# Tuning a nanobody against a Tsi6 family immunity protein

The target, a Tsi6 family immunity protein from Capnocytophaga: MYIPLERNLTRKYFRELLARAIELTEKEIEATPSLLIYKSILNQLYDINKRVVEEGRTFSNEEAHQRYTIGTIAIRYFDGYEGFEYADILTDISYGISKYSNIPES

The starting nanobody, numbered sequentially along its chain: QVQLVEYGGGSVQAGGYLRLSCVASGSDDIIFVMGWYRQAPGKERELVASIDIQGTTLYADSVKGRFTISRDNAKNTVYLQMNSLKPEDTAVYYCAATDLGALGKQYWGQGTQVTVSS

Structure prediction before any mutation:
Amino acid sequence: MYIPLERNLTRKYFRELLARAIELTEKEIEATPSLLIYKSILNQLYDINKRVVEEGRTFSNEEAHQRYTIGTIAIRYFDGYEGFEYADILTDISYGISKYSNIPES
Amino acid sequence: QVQLVEYGGGSVQAGGYLRLSCVASGSDDIIFVMGWYRQAPGKERELVASIDIQGTTLYADSVKGRFTISRDNAKNTVYLQMNSLKPEDTAVYYCAATDLGALGKQYWGQGTQVTVSS
């Protein structure tokens, strides 16, 4: 069952949400391979996993916003779709990028 | 309505180069992602390269190191520099673009033929 990242603000839960977003995005690409937006999202999610999770790179909120657009995509591209878990997960990941190094593991 | 027009297709010999461009017009929203797809006869349309508004690129494995995508955000124009062309690059190349409108519309150009002869 999905819960917002802010209710379990841990590195472990961030990684779980990231893995879930990757899985969901891959399914969308499989279903509709001609859509650029999902390929863009997936590329960013892989980069977040590499830079933030694997390499431990620290981003300020401003730096994260400059490098990653998944939060903007979630709000604007999926606008008008209330309670859309996928969009909520993307928003959570965007929120967590700058916090990852400073929150507990679990 | 966003309209996409491709330029720069044509015929070249293997080892040659071409530069494609695609101009987007008619968008009231930010054009967020632009890219190139290609379709050879009897094959499915495949992504060649994409570039988002932040400049982040994605390439098909088959073109890495040979093709370079770039964009001019002020002109809403995307470019594909195609070097070291091979006969297997022969296809119709389509420009695609996504703006940040509701329900995630993606627009397509009419396509431009690229033919690489051995």
């Amino acid at each position: 069952m999905y819960i917002p990242l802010e209710r379990n603000l841990t590195r472990k839960y961030f990684r779980e949400l990231l893995a879930r977003a990757i899985e969901l995005t891959e399914k969308e690409i499989e279903a509709t391979p001609s859509l650029l937006i999902y390929k863009s999202i997936l590329n960013q999610l892989y980069d977040i996993n590499k830079r933030v999770v694997e390499e431990g790179r620290t981003f300020s909120n401003e730096e994260a916003h400059q490098r990653y657009t998944i939060g903007t995509i979630a709000i604007r591209y999926f606008d008008g779709y209330e309670g859309f878990e996928y969009a909520d997960i993307l928003t959570d990941i965007s929120y967590g990028i700058s916090k990852y190094s400073n929150i507990p593991e679990s | 309505q966003v309209q996409l027009v491709e330029y720069g297709g044509g015929s070249v010999q293997a080892g040659g180069y071409l530069r494609l461009s695609c101009v987007a017009s008619g968008s009231d929203d930010i054009i967020f992602v632009m890219g190139w797809y290609r379709q050879a006869p009897g094959k499915e349309r495949e992504l060649v390269a994409s570039i988002d508004i932040q400049g982040t690129t994605l390439y098909a494995d088959s073109v890495k190191g040979r093709f370079t995508i770039s964009r001019d955000n002020a002109k809403n124009t995307v470019y594909l520099q195609m070097n070291s062309l091979k006969p297997e690059d022969t296809a119709v190349y389509y420009c695609a673009a996504t703006d940040l409108g509701a329900l995630g519309k993606q627009y397509w150009g009419q396509g431009t033929q690229v033919t690489v002869s051995s």

All structures and outcomes here are computational predictions of the interface, not measurements.

## Round 1: A102→I

Let's talk about A102→I. It leaves predicted binding about the same. Neither alanine nor the larger isoleucine makes steady contact with the target from this CDR3 position, so the starting design stays.

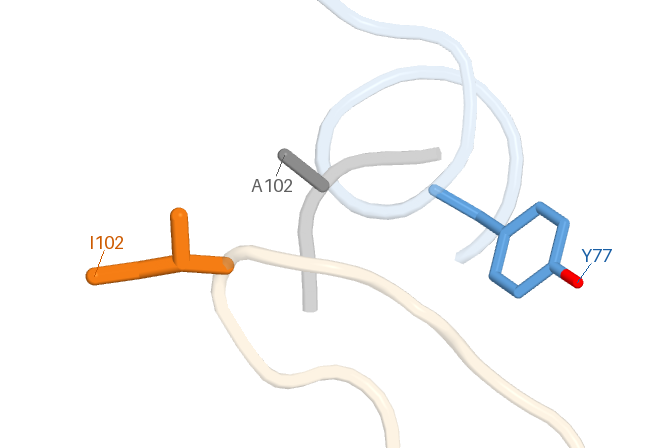
A102→I near target Y77, with the old side chain in gray, the new one in orange and the target in blue. Each close-up shows one of several predicted models, with close polar atoms joined by dashes; only those that persist from model to model count as bonds in the text.

## Round 2: V33→I and T56→Y

Relative to the best design so far, V33→I with T56→Y strengthens the predicted association. In CDR1, isoleucine rests against target L36, as valine did. In CDR2, threonine only grazed target N43, whereas tyrosine packs against N43 and Q44 and hydrogen-bonds to N43 and the Q44 backbone. Its long, polar-tipped ring plausibly suits these amide side chains, though the mutations are not tested separately.

Binder D52 also gains a hydrogen bond to target T69, and binder L58 meets target N43, while binder T98 leaves target I37. Both mutations carry forward.

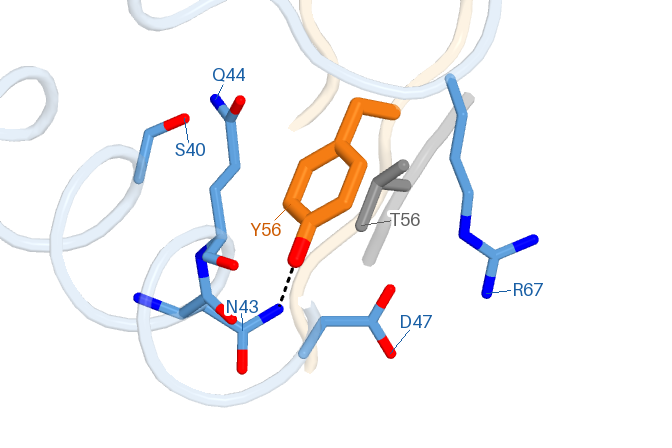
T56→Y beside target S40, N43, Q44, D47 and R67.

## Round 3: S50→E, D99→H and L103→S

Put simply, S50→E, D99→H and L103→S make this binder stick far less tightly in the prediction, with no reliable binding pose. Binder S50 and D99 only brushed target L36 and Y77, respectively, while binder L103 lay against target F78 and Y81. Putting a charge near a leucine or taking hydrophobic cover from aromatic rings could each be costly. The set is dropped.

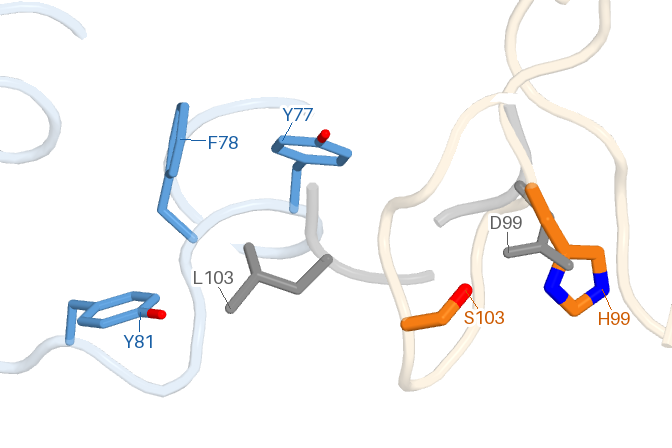
L103→S and D99→H overlaid on the earlier pose, with target Y77, F78 and Y81.

## Round 4: S50→R

Take S50→R on its own. It badly hurts predicted binding, and again no convincing pose emerges. The small CDR2 serine sat at the edge of target L36. Both glutamate and arginine have now fared poorly here, suggesting little room for a long, charged side chain, although only arginine is tested alone. Serine stays.

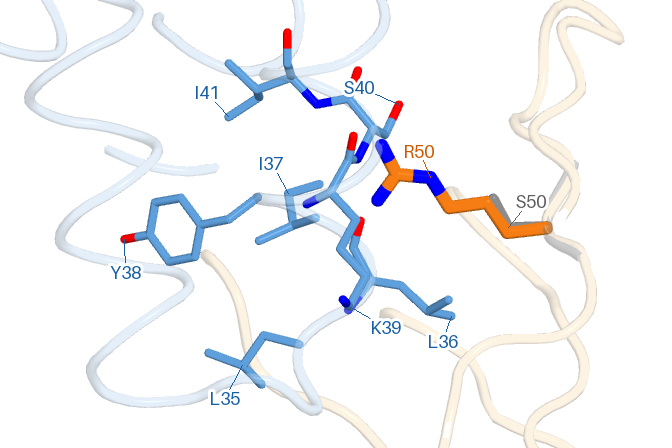
S50→R overlaid on the earlier pose, with target residues L35 through I41.

## Round 5: A97→V and L100→E

Against the best design so far, A97→V with L100→E hardly alters the predicted association. Both sit in CDR3. Valine, like alanine, only skims target L36. Glutamate trades leucine's packing on target R76 and Y77 for a salt bridge to R76, and binder Q54 picks up target T72. The new charge pair may merely offset the lost packing. Neither mutation is kept.

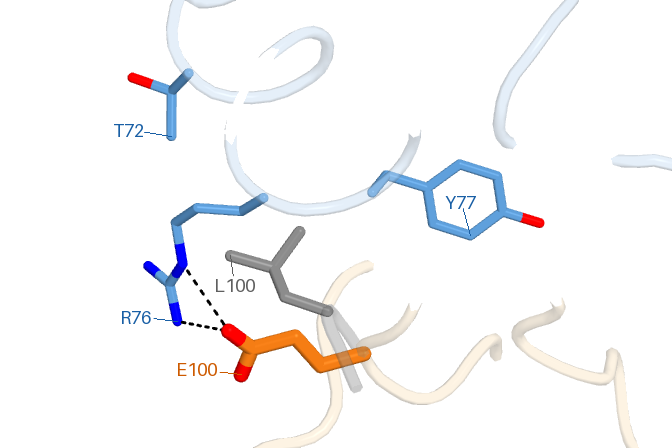
L100→E with target T72, R76 and Y77.

## Round 6: A102→I

Put simply, A102→I now makes the binder stick more tightly in the model. The same mutation was neutral in round 1, before I33 and Y56 were in place. Old and new side chains alike only graze target Y77, so the contacts do not explain the gain. I102 carries forward.

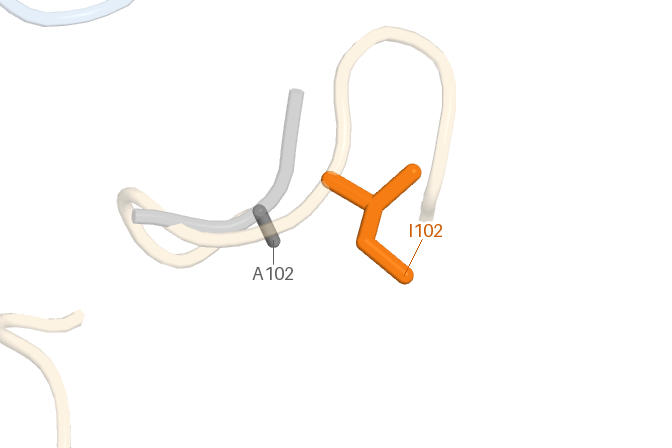
A102→I, with no target residue near enough to be drawn.

## Round 7: G35→Y, D52→T and T57→R

Let's talk about G35→Y, D52→T and T57→R. Together they severely hurt predicted binding and leave no credible pose. Binder D52 had packed against and hydrogen-bonded to target T69, while binder G35 and T57 lay just within reach of target L36 and N43, respectively. A ring in place of glycine may crowd L36, but any of the three could be responsible. None is kept.

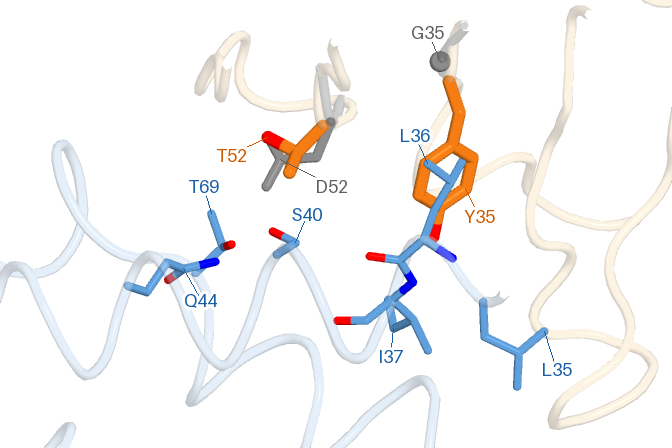
D52→T and G35→Y overlaid on the earlier pose, with target L35, L36, I37, S40, Q44 and T69.

## Round 8: D52→L

Relative to the best design so far, D52→L weakens the modelled association. The CDR2 aspartate hydrogen-bonded to target T69, which a leucine side chain cannot do. The binder adopts a different pose, with leucine against target Y81 and F84. This suggests that D52 helps set the binder's orientation, and it is retained.

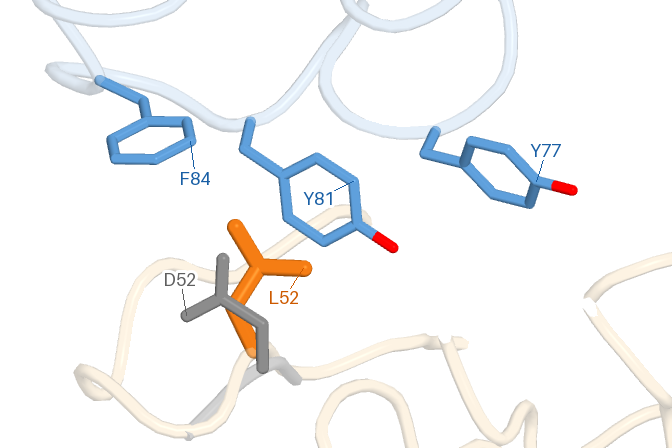
D52→L with target Y77, Y81 and F84, the old binder overlaid on the new pose.

## Round 9: G35→S, D52→L and L100→R

In short, G35→S, D52→L and L100→R are predicted to make the binder stick much less tightly, again in a different pose. Binder L52 once more trades target T69 for Y81 and F84, and binder S35 finds no steady partner. Where binder L100 lay on target Y77, arginine meets target S34 and L35 and forms a backbone-to-backbone hydrogen bond with L36. The loss exceeds that of D52→L alone, so one or both of its companions probably add to it. All are dropped.

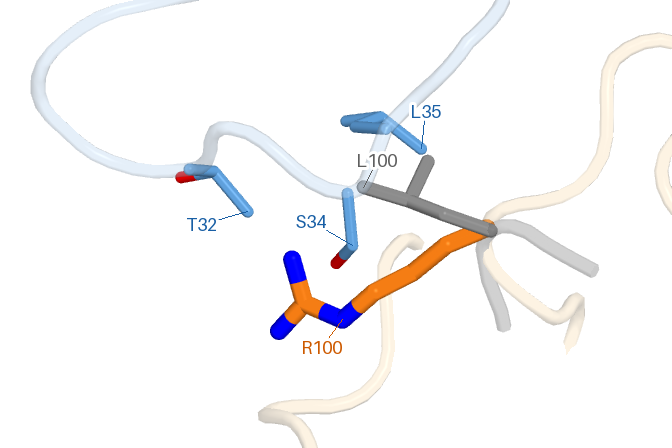
L100→R with target T32, S34 and L35, the old binder overlaid on the new pose.

## Round 10: G104→S

Consider G104→S in CDR3. It hurts predicted binding. Glycine hydrogen-bonded to target Y77 through its backbone, whereas serine only packs there. Binder L103 also loses target Y77, binder D52 loses its bond to target T69, and binder F32 moves from target T72 to T69. Serine seems to unsettle these contacts while offering little in return, and is not kept.

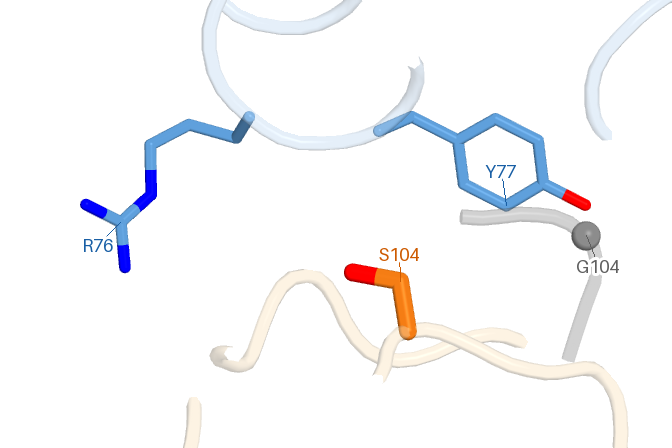
G104→S with target R76 and Y77, the old binder overlaid on the new pose.

## Round 11: F32→Q and M34→Y

Compared with the best design so far, F32→Q with M34→Y weakens the predicted association. In CDR1, phenylalanine covered target I37, T72 and I73. Glutamine keeps I73 and hydrogen-bonds to target S40 and T69, while binder position 34 stays marginal to target L36.

Binder D29 gains a salt bridge to target R76, and binder I33 reaches target K39 and S40. However, CDR2 loses its hydrogen bonds from D52 to target T69 and from Y56 to target N43. The new polar contacts apparently fail to repay the losses, and the pair is dropped.

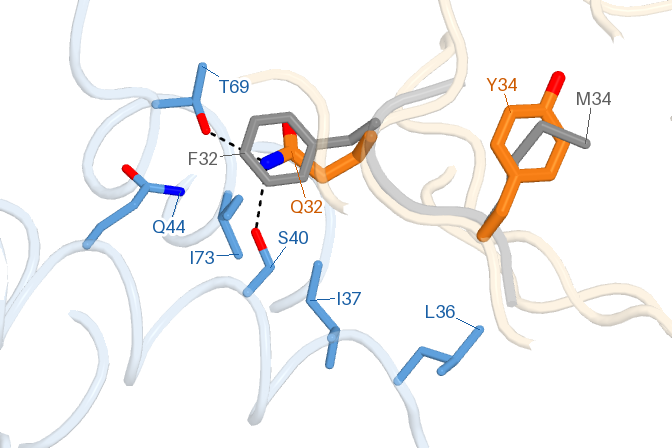
F32→Q and M34→Y with target L36, I37, S40, Q44, T69 and I73, the old binder overlaid on the new pose.

## Round 12: G35→L, Y56→V and L100→I

Put simply, G35→L, Y56→V and L100→I make the predicted grip far looser, with no dependable pose. Leucine adds bulk beside target L36, valine cannot reproduce tyrosine's hydrogen bonds to target N43 and Q44, and isoleucine reshapes the side chain that lay on target Y77. Their separate effects are unknown, and none is kept.

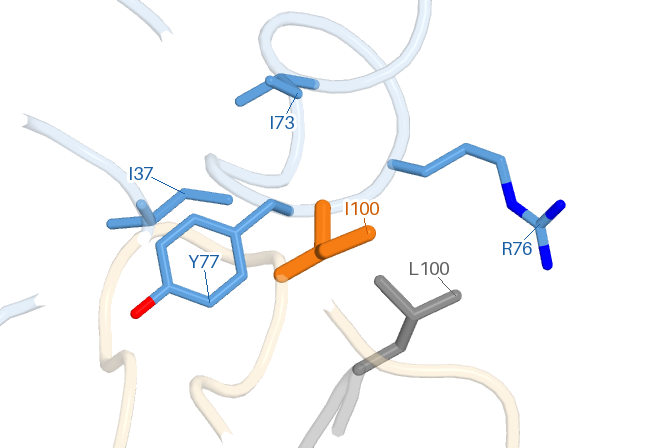
L100→I overlaid on the earlier pose, with target I37, I73, R76 and Y77.

## Round 13: L58→D and Q106→A

Let's talk about L58→D with Q106→A. The pair greatly hurts predicted binding, and the model settles on no clear pose. Binder L58 had packed against target K39 and N43. In CDR3, Q106 had hydrogen-bonded to the backbone of target S34 and L36 and packed against L35 and L36. Alanine has neither the reach nor the amide to do that. Both mutations are discarded.

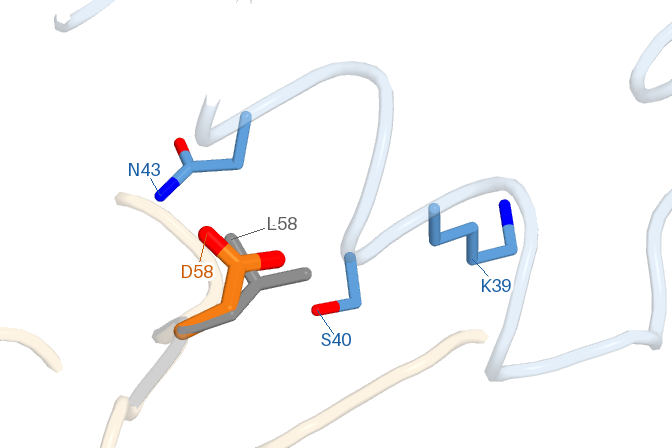
L58→D overlaid on the earlier pose, with target K39, S40 and N43.

## Round 14: Y56→F, L58→H and I102→L

Relative to the best design so far, Y56→F, L58→H and I102→L sharply weaken the predicted association. Phenylalanine packs against target Q44, D47, R67 and Y68 but lacks tyrosine's hydrogen bonds. Histidine keeps target K39 and loses N43, while binder L102 has no steady contact.

Binder D52 also switches its hydrogen bond from target T69 to S40, and binder T98 leaves target Y77. The missing hydroxyl may matter, but it is not the only change. The set is dropped.

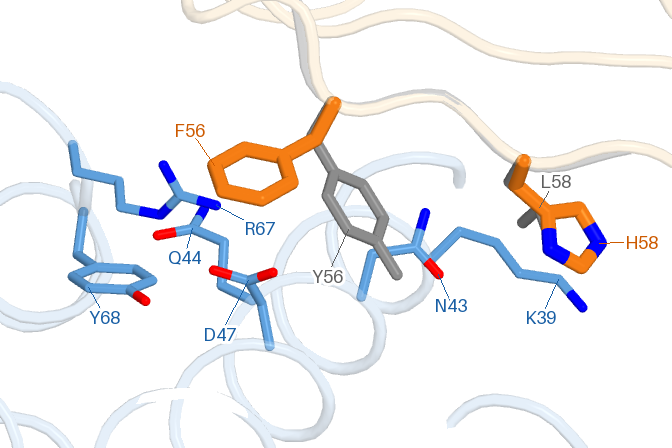
Y56→F and L58→H with target K39, N43, Q44, D47, R67 and Y68, the old binder overlaid on the new pose.

## Round 15: I30→Q, F32→V and G104→I

Put simply, I30→Q, F32→V and G104→I make this binder stick far more tightly in the prediction. Binder I30 only brushed target R76, whereas glutamine lies against Y77. Valine gives up phenylalanine's contacts with target I37 and T72, keeps I73 and adds Y77. Binder position 104 exchanges its backbone hydrogen bond to target Y77 for packing against L35 and Y38, hydrophobic partners that suit isoleucine better than they would the serine of round 10.

Target Y77 gains binder I53 and loses binder T98 and L103, and L103 also leaves target F78. Binder T98 returns to target I37, and binder Y56 reaches target T69. The gain may come from this broad repacking, and no single mutation can be credited. All three carry forward.

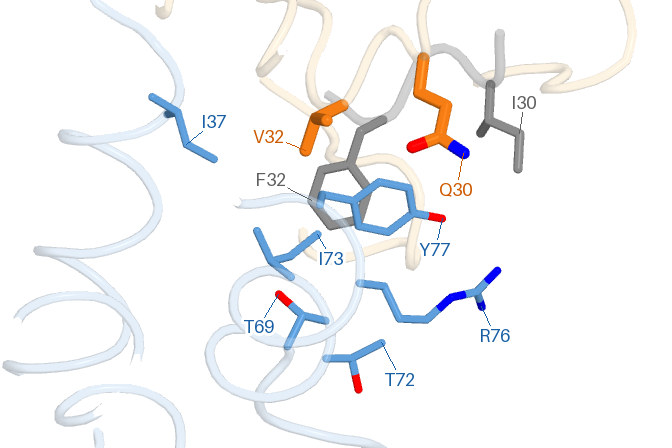
F32→V and I30→Q with target I37, T69, T72, I73, R76 and Y77.

## Round 16: Q54→R and Y56→H

Next, take Q54→R with Y56→H. They badly hurt predicted binding, leaving no trustworthy pose. Binder Q54 had packed against target T69 and T72, and binder Y56 had hydrogen-bonded to target N43 while touching Q44 and T69. Arginine adds length and charge, and histidine may be too short to span tyrosine's partners. Neither is kept.

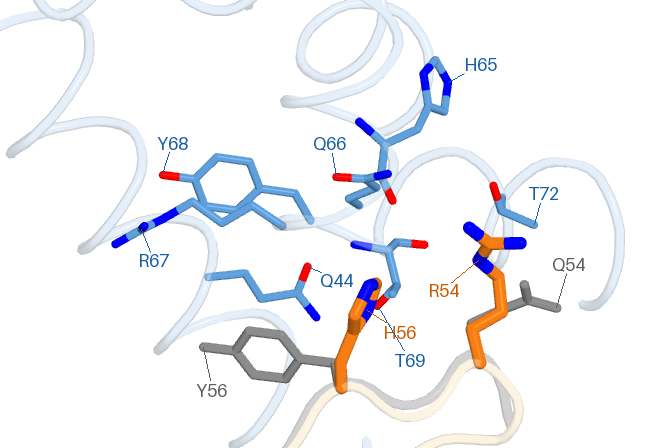
Q54→R and Y56→H overlaid on the earlier pose, with target Q44, H65 through T69, and T72.

## Round 17: L58→D

Against the best design so far, L58→D alone weakens the predicted association. Aspartate replaces leucine's packing on target K39 and N43 with a salt bridge to K39, and the pose shifts. Binder V32 loses target I73 and Y77, binder I33 moves from target I37 to K39 and S40, and binder Y37 gains a hydrogen bond to the backbone of target P33. The charge pair seems to come at the expense of hydrophobic packing elsewhere. Leucine stays.

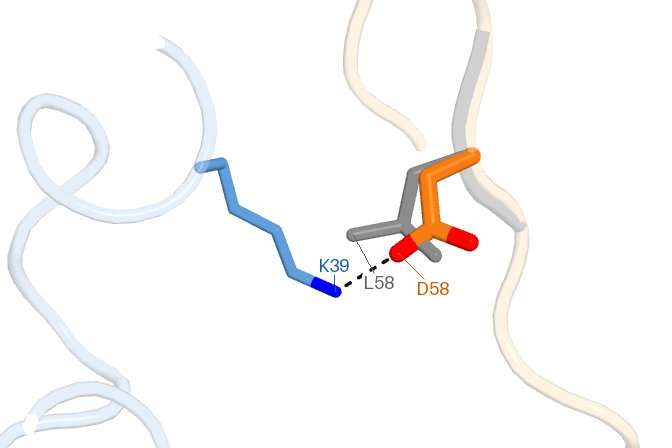
L58→D with target K39, the old binder overlaid on the new pose.

## Round 18: G35→R and Q106→N

In short, G35→R with Q106→N is predicted to make the binder stick much less tightly, with no reliable pose. Arginine puts bulk and charge where glycine skimmed target L36. Asparagine keeps glutamine's amide but is one carbon shorter, and may not reach the backbone of target S34 and L36. Either could explain the loss, and both are dropped.

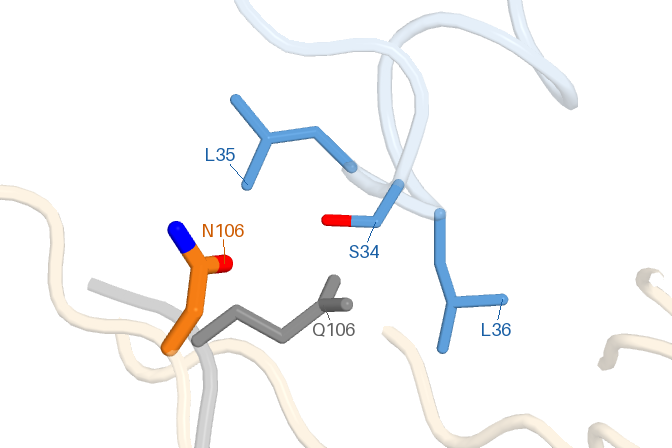
Q106→N overlaid on the earlier pose, with target S34, L35 and L36.

## Round 19: Q106→M

Let's talk about Q106→M. It greatly hurts predicted binding. Methionine is similar in length to glutamine and packs against target S34, L35 and L36, but the hydrogen bonds to the S34 and L36 backbone disappear. Binder A96 also loses target L36. This single mutation suggests that filling the space is not enough without a well-placed amide, in keeping with the alanine and asparagine variants. Glutamine stays.

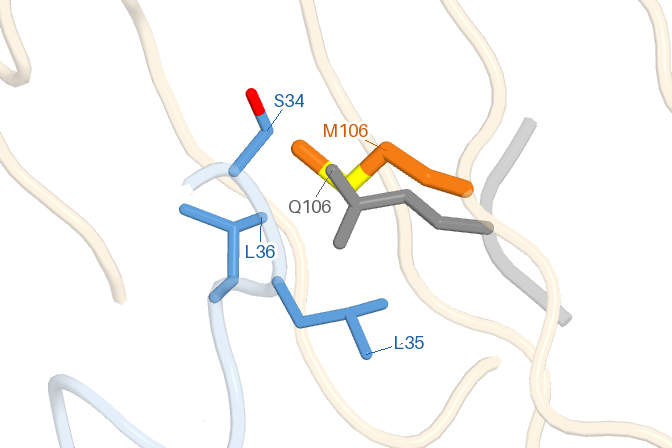
Q106→M with target S34, L35 and L36.

## What this target wants from a binder

The best design comes from round 15 and carries I30→Q, F32→V, V33→I, T56→Y, A102→I and G104→I. It is predicted to bind far better than the starting nanobody, with a confidently modelled interface.

Its sequence: QVQLVEYGGGSVQAGGYLRLSCVASGSDDQIVIMGWYRQAPGKERELVASIDIQGYTLYADSVKGRFTISRDNAKNTVYLQMNSLKPEDTAVYYCAATDLGILIKQYWGQGTQVTVSS

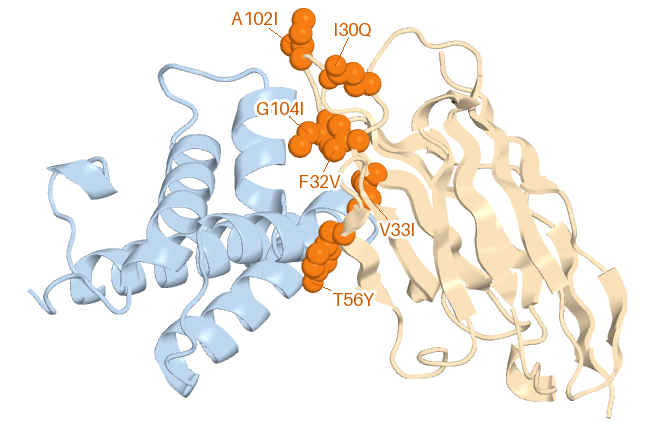
The final complex, with the target in pale blue, the binder in pale orange and the mutated side chains as orange spheres.

The predictions favor close, largely hydrophobic packing around target L35 through Y38, supplied by binder I33, A96, T98 and I104 and, from the framework, Y37. Binder Y37 and W108 also cover target S34. Target Y77 is surrounded by binder Q30, V32, I53 and L100, with V32 extending to target I73 and L100 to F78.

They also favor precisely placed polar groups. Binder position 106 prefers glutamine, which bonds to the backbone of target S34 and L36, and position 52 prefers aspartate against target T69. Tyrosine at binder 56 spans target N43, Q44 and T69, although it is never tested alone. Beside it, binder 58 does better with leucine than with aspartate.

Finally, the predictions favor keeping binder S50 and G35 small beside target L36, though G35 is only ever changed alongside other residues. They argue against trading these hydrogen bonds for packing alone, and against adding charges just to pair with the target: no variant that gains a salt bridge to K39 or R76 improves predicted binding.